Refining a minibinder against a bacterial ArsR-type helix-turn-helix protein

The target was a bacterial HTH arsR-type domain-containing protein, with the sequence: MNQSMCESDAIHEAVVHDTLSKMRAEDDYIDLADLFKMFADKTRVKILYALEQNELCVCDLAVVLSMTKSAISHQLKGLRLANLVKSRREGQIVYYSLADDHVKEILDIGFAHRDE

The starting design was a 94-residue minibinder, with the sequence: GFYDRMLDKIGARLEELKAEFERRAAAAPSPLERDLIEIERLQRVDPYVEEMLKEAVGDEDLTAVILGIRMQAHKRLRKVQRDAAAWMAGRKPQ

Predicted starting complex, target first:
Amino acid sequence: MNQSMCESDAIHEAVVHDTLSKMRAEDDYIDLADLFKMFADKTRVKILYALEQNELCVCDLAVVLSMTKSAISHQLKGLRLANLVKSRREGQIVYYSLADDHVKEILDIGFAHRDE
Amino acid sequence: GFYDRMLDKIGARLEELKAEFERRAAAAPSPLERDLIEIERLQRVDPYVEEMLKEAVGDEDLTAVILGIRMQAHKRLRKVQRDAAAWMAGRKPQ
């Protein structure tokens, strides 16, 4: 049987109607796709993963990732504006962490799937 | 470079909108009015994002960040709209 083709002219109406009743608003798909695009970069994923492990300043991130402080700051600017990371000041040092637990969960699921 | 200049421009504009909101919200008489002012601010983000996406054509990293900014604004807008609806119904938002 050729599994790339539907061999029936009729649709499976019950399952189609059930599926349609569970679909979301179009903007929900746009927002989710936009989120995944933020994760679709090696450098951004490396930064996010490091921040999942510990709250880190730019200097420490630069050492952990073997990147310049300028390159790290460059990426953190975008991540913060998109609210994937947050910052706090302690004295003269700015520390970064993941914005919320959902960012952590996305990374964890992604790696779990990749590691299977 | 172009990426940093664009993000600085975007960040400055978003901060201007936030500062305008904070001034108006400080004078608001109720949580509902504060939420309505925040809704107004967030609704001004979408047209600005569309203009910045046009300027970002050809830069995939910048485009991804701008789209992320849009997604975050939509997420916040949905939350504040739910909160405002709760206040209007005589309920305290969660």

The site on the target was mostly helical. Its helices supplied the nonpolar Ile30, Leu35, Met38, Gly78, Leu81 and Ala82, the charged Asp31, Asp34, Lys37, Arg44 and Lys77, and the polar His74, Gln75 and His102. Loops added Asp41, Asn83, Leu84 and Asp100.

All structures and binding outcomes described here were computed, and none was measured. Each step made one or more substitutions in the incumbent, meaning the best design up to that point. The starting design, which was the first incumbent, could not be placed on the target with confidence.

Step 1. Relative to the incumbent, tyrosine in place of Gly68 greatly strengthened the predicted association with the target. Position 68 lay in the binder's third helix, where glycine offered no side chain. The tyrosine settled against the target's Leu35, Met38, Ala82 and Leu84, and the complex now had a credible arrangement. Covering this nonpolar patch with an aromatic ring probably gave the binder an anchor, and replacing a flexible glycine may also have steadied the helix. Tyr68 was carried forward.

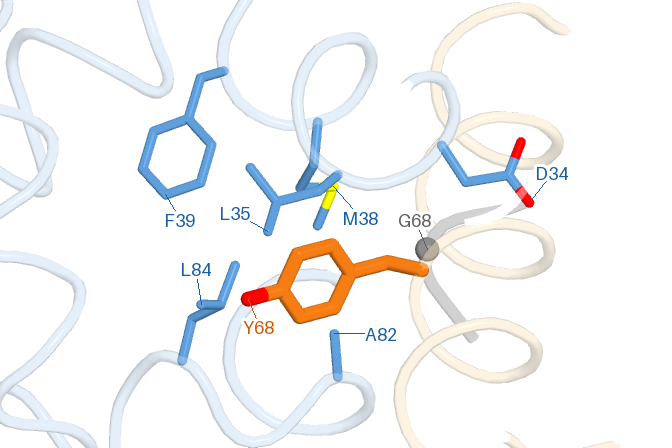
Tyrosine in place of Gly68 near the target's Leu35, Met38, Ala82 and Leu84, with the old side chain gray, the new one orange and target residues blue. The close-ups each come from a single predicted structure, whose polar contacts are dashed; the text follows the consensus of the predictions, so the two can differ.

Step 2. Tyrosine in place of Met71, when introduced into the incumbent, shifted predicted binding favorably. This position sat one helical turn beyond Tyr68, and both the old and new side chains rested against the target's Asp31 and Leu35. Since the partners were unchanged, the contacts alone did not explain the gain. A broad, rigid ring may have covered that surface better than a flexible methionine. Tyr71 joined the incumbent.

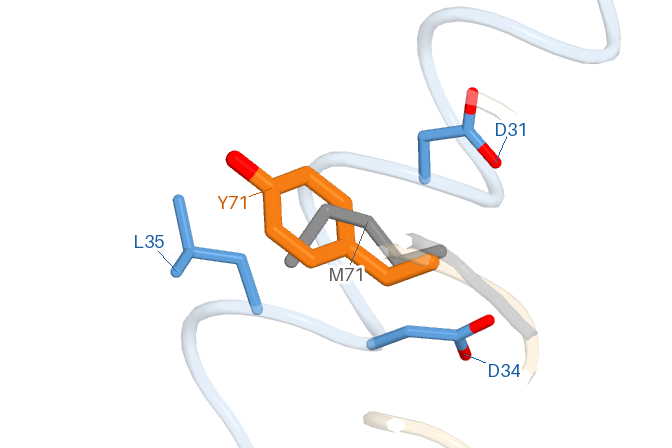
Tyrosine in place of Met71, beside the target's Asp31, Asp34 and Leu35.

Step 3. The form with leucine in place of Gly11, leucine in place of Tyr68, aspartate in place of Arg70 and phenylalanine in place of Tyr71 was predicted to perform far worse against the target than the incumbent. No reliable complex emerged. Gly11, in the first helix, had only grazed the target's Leu81, but the two tyrosines had covered nonpolar surface and Arg70 had formed a salt bridge with the target's Asp34. An aspartate there would be expected to repel that partner, although no single substitution could be blamed. All four were discarded.

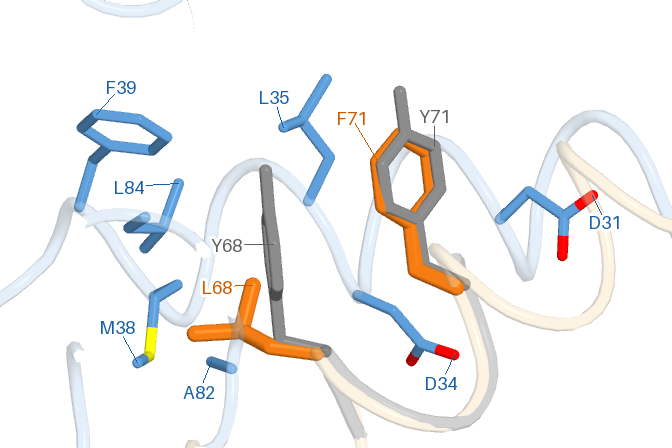
Leucine in place of Tyr68 and phenylalanine in place of Tyr71, laid onto the earlier design's pose near the target's Asp31, Leu35, Met38, Ala82 and Leu84.

Step 4. With alanine in place of Leu67, predicted binding came out much weaker than for the incumbent. The leucine, in the third helix, had lain against the target's Asp34 and Lys37, whereas alanine reached only Asp34. Hydrogen bonds from the binder's Tyr3 and Asp61 to the target's His74 also vanished. Charged side chains have nonpolar stems, and leucine's reach across them may have helped hold the whole binder in register. Leu67 stayed.

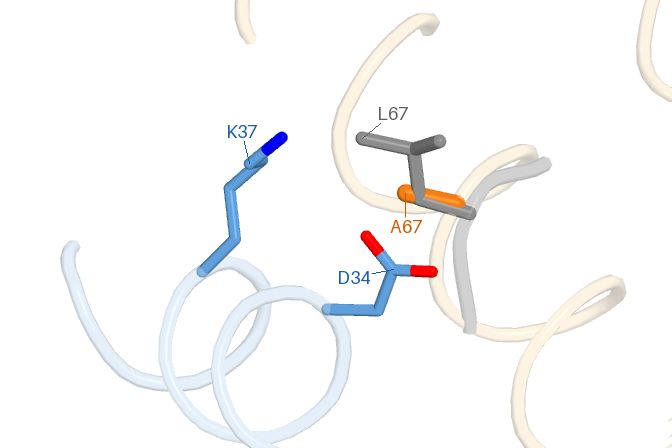
Alanine in place of Leu67, with the target's Asp34 and Lys37.

Step 5. Methionine in place of Arg70 sharply weakened the modelled association relative to the incumbent. The arginine had extended from the third helix to pair with the target's Asp34, while methionine found no lasting partner. Because methionine is also long and flexible, the result suggested that this position needed arginine's charge and hydrogen-bonding groups as well as its length. Arg70 was retained.

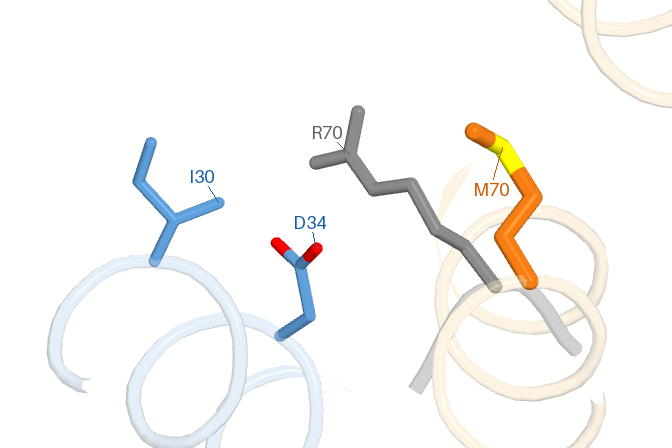
Methionine in place of Arg70, with the target's Ile30 and Asp34.

Step 6. Glutamate in place of Asp4 left predicted binding about where it had been in the incumbent. The aspartate, near the start of the first helix, had formed a salt bridge with the target's Lys77. Glutamate kept the negative charge and still touched the lysine, but without the bridge. That pairing thus seemed dispensable, perhaps because the binder's Asp8 also engaged Lys77. The substitution was not adopted at this step.

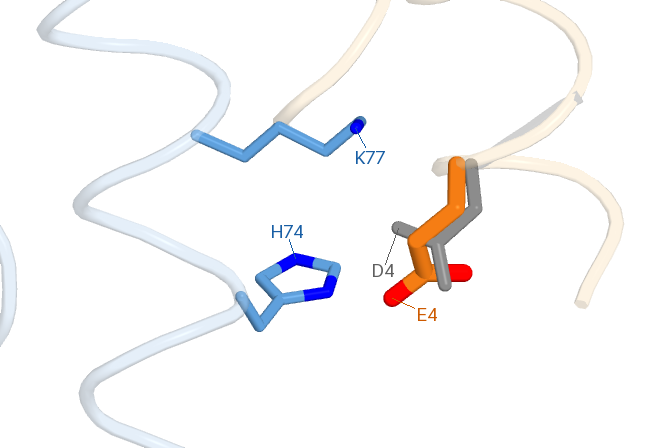
Glutamate in place of Asp4, near the target's His74 and Lys77.

Step 7. Against the target, the form with glutamate in place of Lys92 was computed to perform on a par with the incumbent. The position lay in a loop at the binder's C-terminal end, and neither side chain made sustained contact with the target. Even a charge reversal apparently mattered little away from the interface. The incumbent kept Lys92.

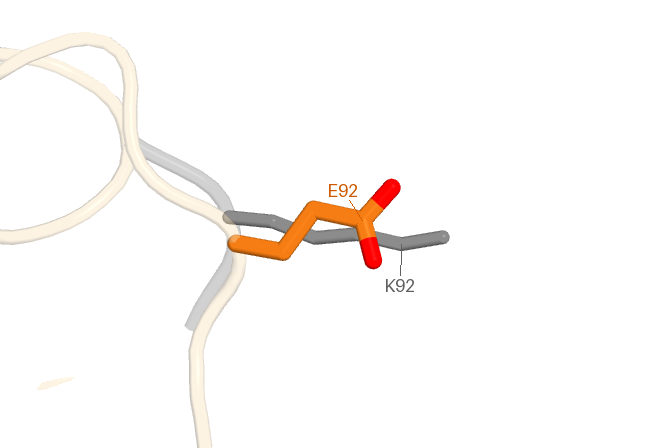
Glutamate in place of Lys92, with no target residue close enough to be drawn.

Step 8. With phenylalanine in place of Tyr3, valine in place of Leu7, glutamate in place of Asp8 and proline in place of Arg70, predicted binding came out far weaker than for the incumbent. The variant could not be positioned reliably. In the first helix, Tyr3 had leaned on the target's His74 and hydrogen-bonded to its backbone, Leu7 had touched Lys77 and Leu81, and Asp8 had paired with Lys77. Phenylalanine lacks the hydroxyl, valine is shorter, and proline both removes the charge at position 70 and tends to disrupt a helix. Their separate effects could not be resolved, and the set was dropped.

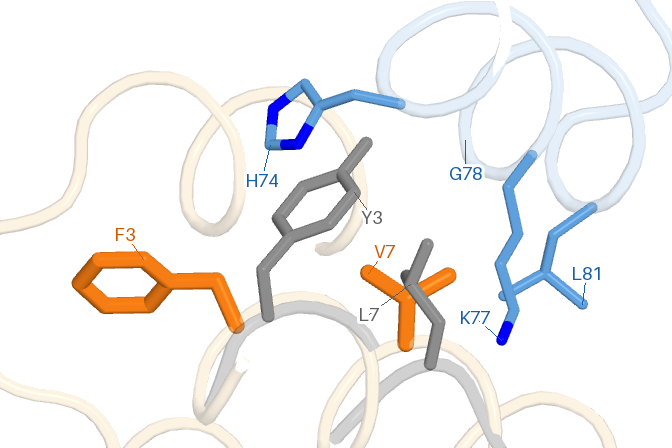
Phenylalanine in place of Tyr3 and valine in place of Leu7, laid onto the earlier design's pose near the target's His74, Lys77, Gly78 and Leu81.

Step 9. Relative to the incumbent, phenylalanine in place of Leu7 weakened the predicted association. The ring kept leucine's contacts with the target's Lys77 and Leu81 and also reached Gly78, but the binder's Tyr3 lost its hydrogen bond to the backbone of the target's His74. The bulkier side chain may have nudged the first helix out of place, so that an added contact came at the cost of a more useful one. Leu7 remained.

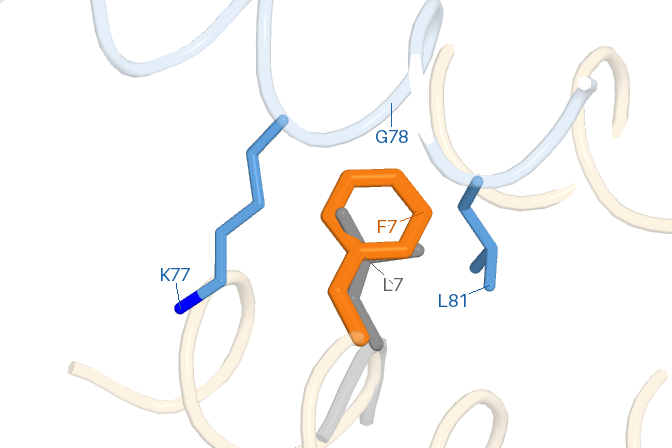
Phenylalanine in place of Leu7, against the target's Lys77, Gly78 and Leu81.

Step 10. Alanine in place of Leu67, glycine in place of Tyr68, methionine in place of Tyr71 and glutamate in place of Lys92, introduced together, shifted predicted binding very unfavorably from the incumbent. No dependable complex was obtained. The set undid both adopted tyrosines and repeated the costly shortening of Leu67, stripping the third helix of much of its hold on the target's Leu35, Lys37 and Met38. Glu92, neutral on its own, probably contributed little. None was kept.

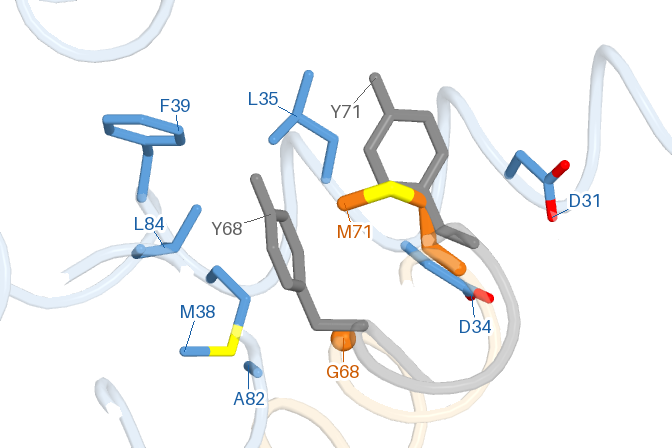
Glycine in place of Tyr68 and methionine in place of Tyr71, near the target's Asp31, Leu35, Met38, Ala82 and Leu84.

Step 11. The form with threonine in place of Tyr71 was predicted to perform far worse than the incumbent. Where tyrosine had covered the target's Asp31 and Leu35, this variant gave no trustworthy arrangement at all. Threonine has a hydroxyl too, but it is short, branched near the backbone and less suited to helices. Taken with the methionine result, this suggested that the position rewarded a large side chain, with the aromatic ring serving best. Tyr71 stayed.

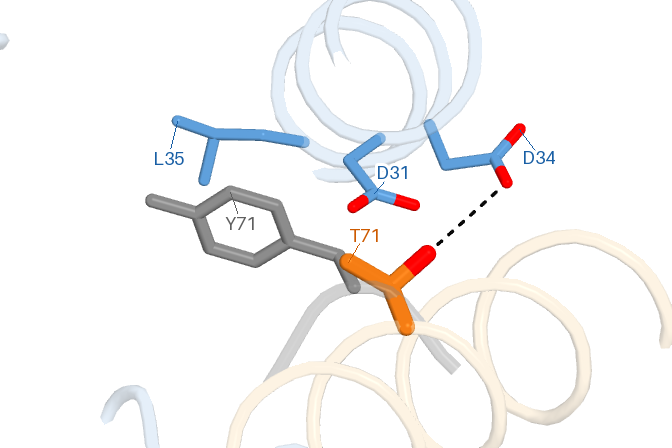
Threonine in place of Tyr71, with the target's Asp31, Asp34 and Leu35.

Step 12. With glutamate in place of Asp4, glutamine in place of the binder's Arg44, leucine in place of Ile69 and arginine in place of Met88, predicted binding came out stronger than for the incumbent. Glu4 again traded the salt bridge to the target's Lys77 for a simple contact, a change that had been neutral alone. Leu69, in the third helix, met the target's Leu81 just as isoleucine had. Positions 44 and 88, in the second and third helices, had no persistent target partner before or after. The contacts did not account for the gain, and no one substitution could be credited. All four were carried forward.

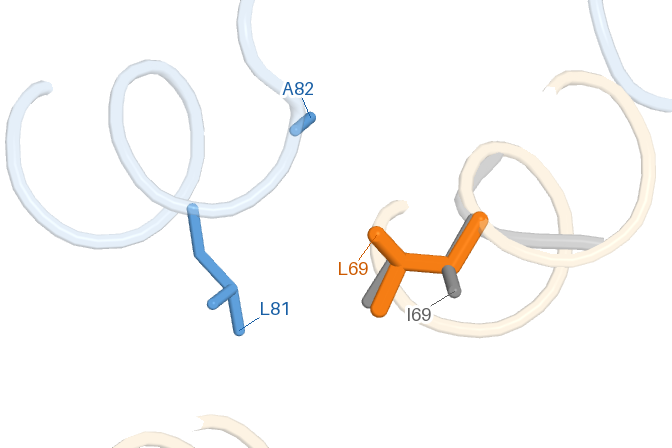
Leucine in place of Ile69, beside the target's Leu81 and Ala82.

Step 13. Relative to the new incumbent, glutamate in place of Leu7 greatly weakened the modelled association. Glutamate still touched the target's Lys77 but formed no salt bridge, and it gave up Leu81. Elsewhere, the binder's Tyr3 and Asp61 lost their hydrogen bonds to the target's His74, and Glu4 lost contact with Lys77. New contacts from the binder's Val65 to the target's Leu81 and from its Gln72 to the target's Asn83 did not compensate. Considered alongside phenylalanine, this implied that position 7 needed both nonpolar character and moderate size. Leu7 was retained.

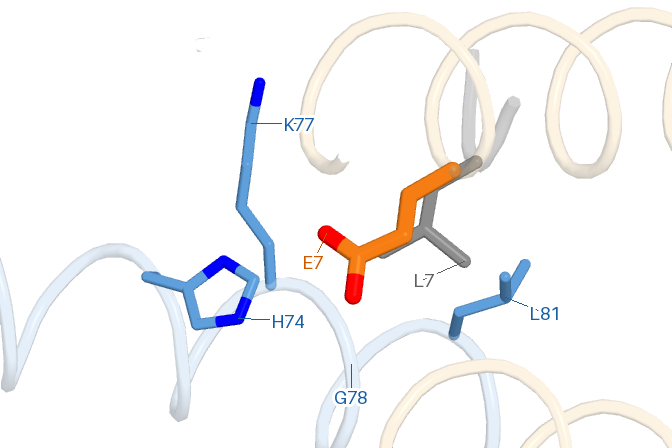
Glutamate in place of Leu7, near the target's His74, Lys77, Gly78 and Leu81.

Step 14. Aspartate in place of Tyr3 shifted predicted binding strongly for the worse compared with the incumbent. The binder no longer took up a well-defined position. Tyrosine had supplied both a ring to rest against the target's His74 and a hydrogen bond to that residue's backbone. A short, charged aspartate could probably provide neither from the same spot. Tyr3 remained.

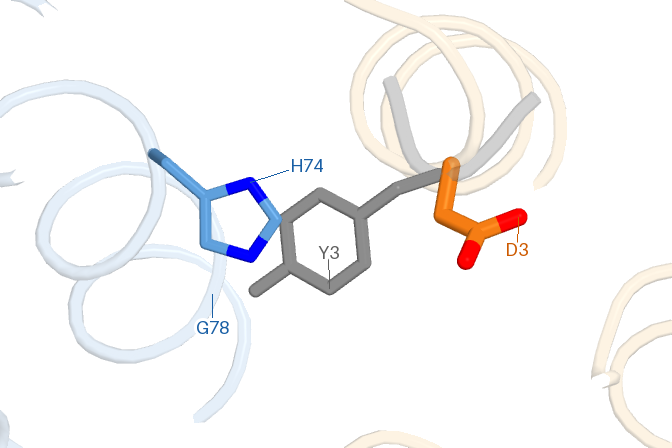
Aspartate in place of Tyr3, laid onto the earlier design's pose near the target's His74 and Gly78.

Step 15. Against the target, the form with tryptophan in place of Tyr68 was computed to perform worse than the incumbent. Tryptophan kept the contacts with the target's Leu35, Met38, Ala82 and Leu84, reached Phe39 and hydrogen-bonded to the backbone of Ala82. However, the binder's Ala64 came away from the target's Met38, and its Leu67 from Lys37. The larger ring may have propped the neighboring turn of helix off the surface. Tyr68 was kept.

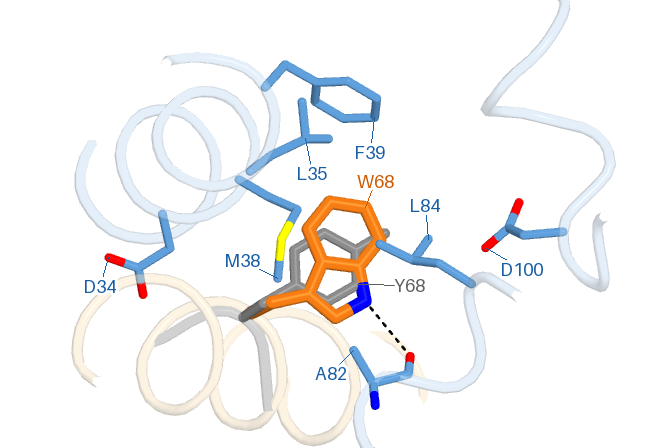
Tryptophan in place of Tyr68, among the target's Leu35, Met38, Phe39, Ala82 and Leu84.

Step 16. With alanine in place of Leu62, predicted binding came out about equal to that of the incumbent. Neither side chain at this third-helix position engaged the target consistently. The binder's Tyr3 gained a hydrogen bond to the backbone of the target's Gly78, and its Val65 touched Leu81, but these additions brought no clear benefit. The substitution was not adopted.

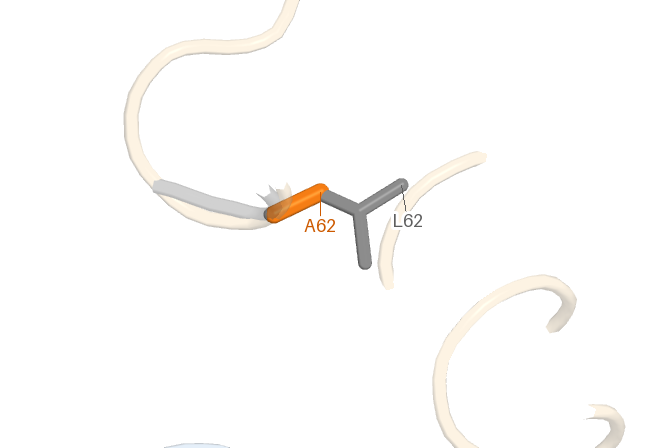
Alanine in place of Leu62, with no target residue close enough to be drawn.

The best design overall was the one from step 12, which carried Glu4, Gln44, Tyr68, Leu69, Tyr71 and Arg88. It was predicted to bind far better than the starting design, through a confidently modelled interface.

Its sequence was: GFYERMLDKIGARLEELKAEFERRAAAAPSPLERDLIEIERLQQVDPYVEEMLKEAVGDEDLTAVILYLRYQAHKRLRKVQRDAAAWRAGRKPQ

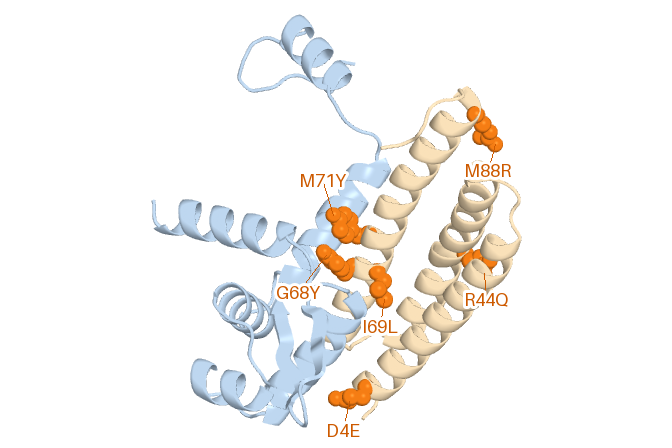
The whole final complex, with the target pale blue, the binder pale orange and the side chains that differ from the start as orange spheres.

The predictions favored a binder whose third helix carried the center of the interface. Tyr68 covered the target's Leu35, Met38, Ala82 and Leu84, Tyr71 lay over Asp31 and Leu35, Leu67 spanned Asp34 and Lys37, and Arg70 supplied a positive charge for Asp34. The binder's first helix provided a second foothold, with Tyr3 at the target's His74 and a medium-sized nonpolar Leu7 against Lys77 and Leu81.

Other contacts appeared in the final model but were never tested individually. The binder's Ala64, Val65, Leu69 and Ile10 extended the nonpolar face over the target's Met38 and Leu81. Its Asp8 paired with the target's Lys77, and its His74 and Arg78 engaged the target's Asp31. The binder's Asp61 bonded to the target's Arg44, His74 and Gln75, despite lying near the like-charged Asp41.

The predictions argued against shrinking the side chains at binder positions 67, 68 or 71, removing the charge at 70, or putting an acid at 3 or 7. They also disfavored excess bulk, since phenylalanine at 7 and tryptophan at 68 each added contacts while neighboring ones were lost. Positions 4, 62 and 92 tolerated the substitutions tried. Overall, the models favored side chains just large enough to fill their own patch while leaving both helices seated on the target.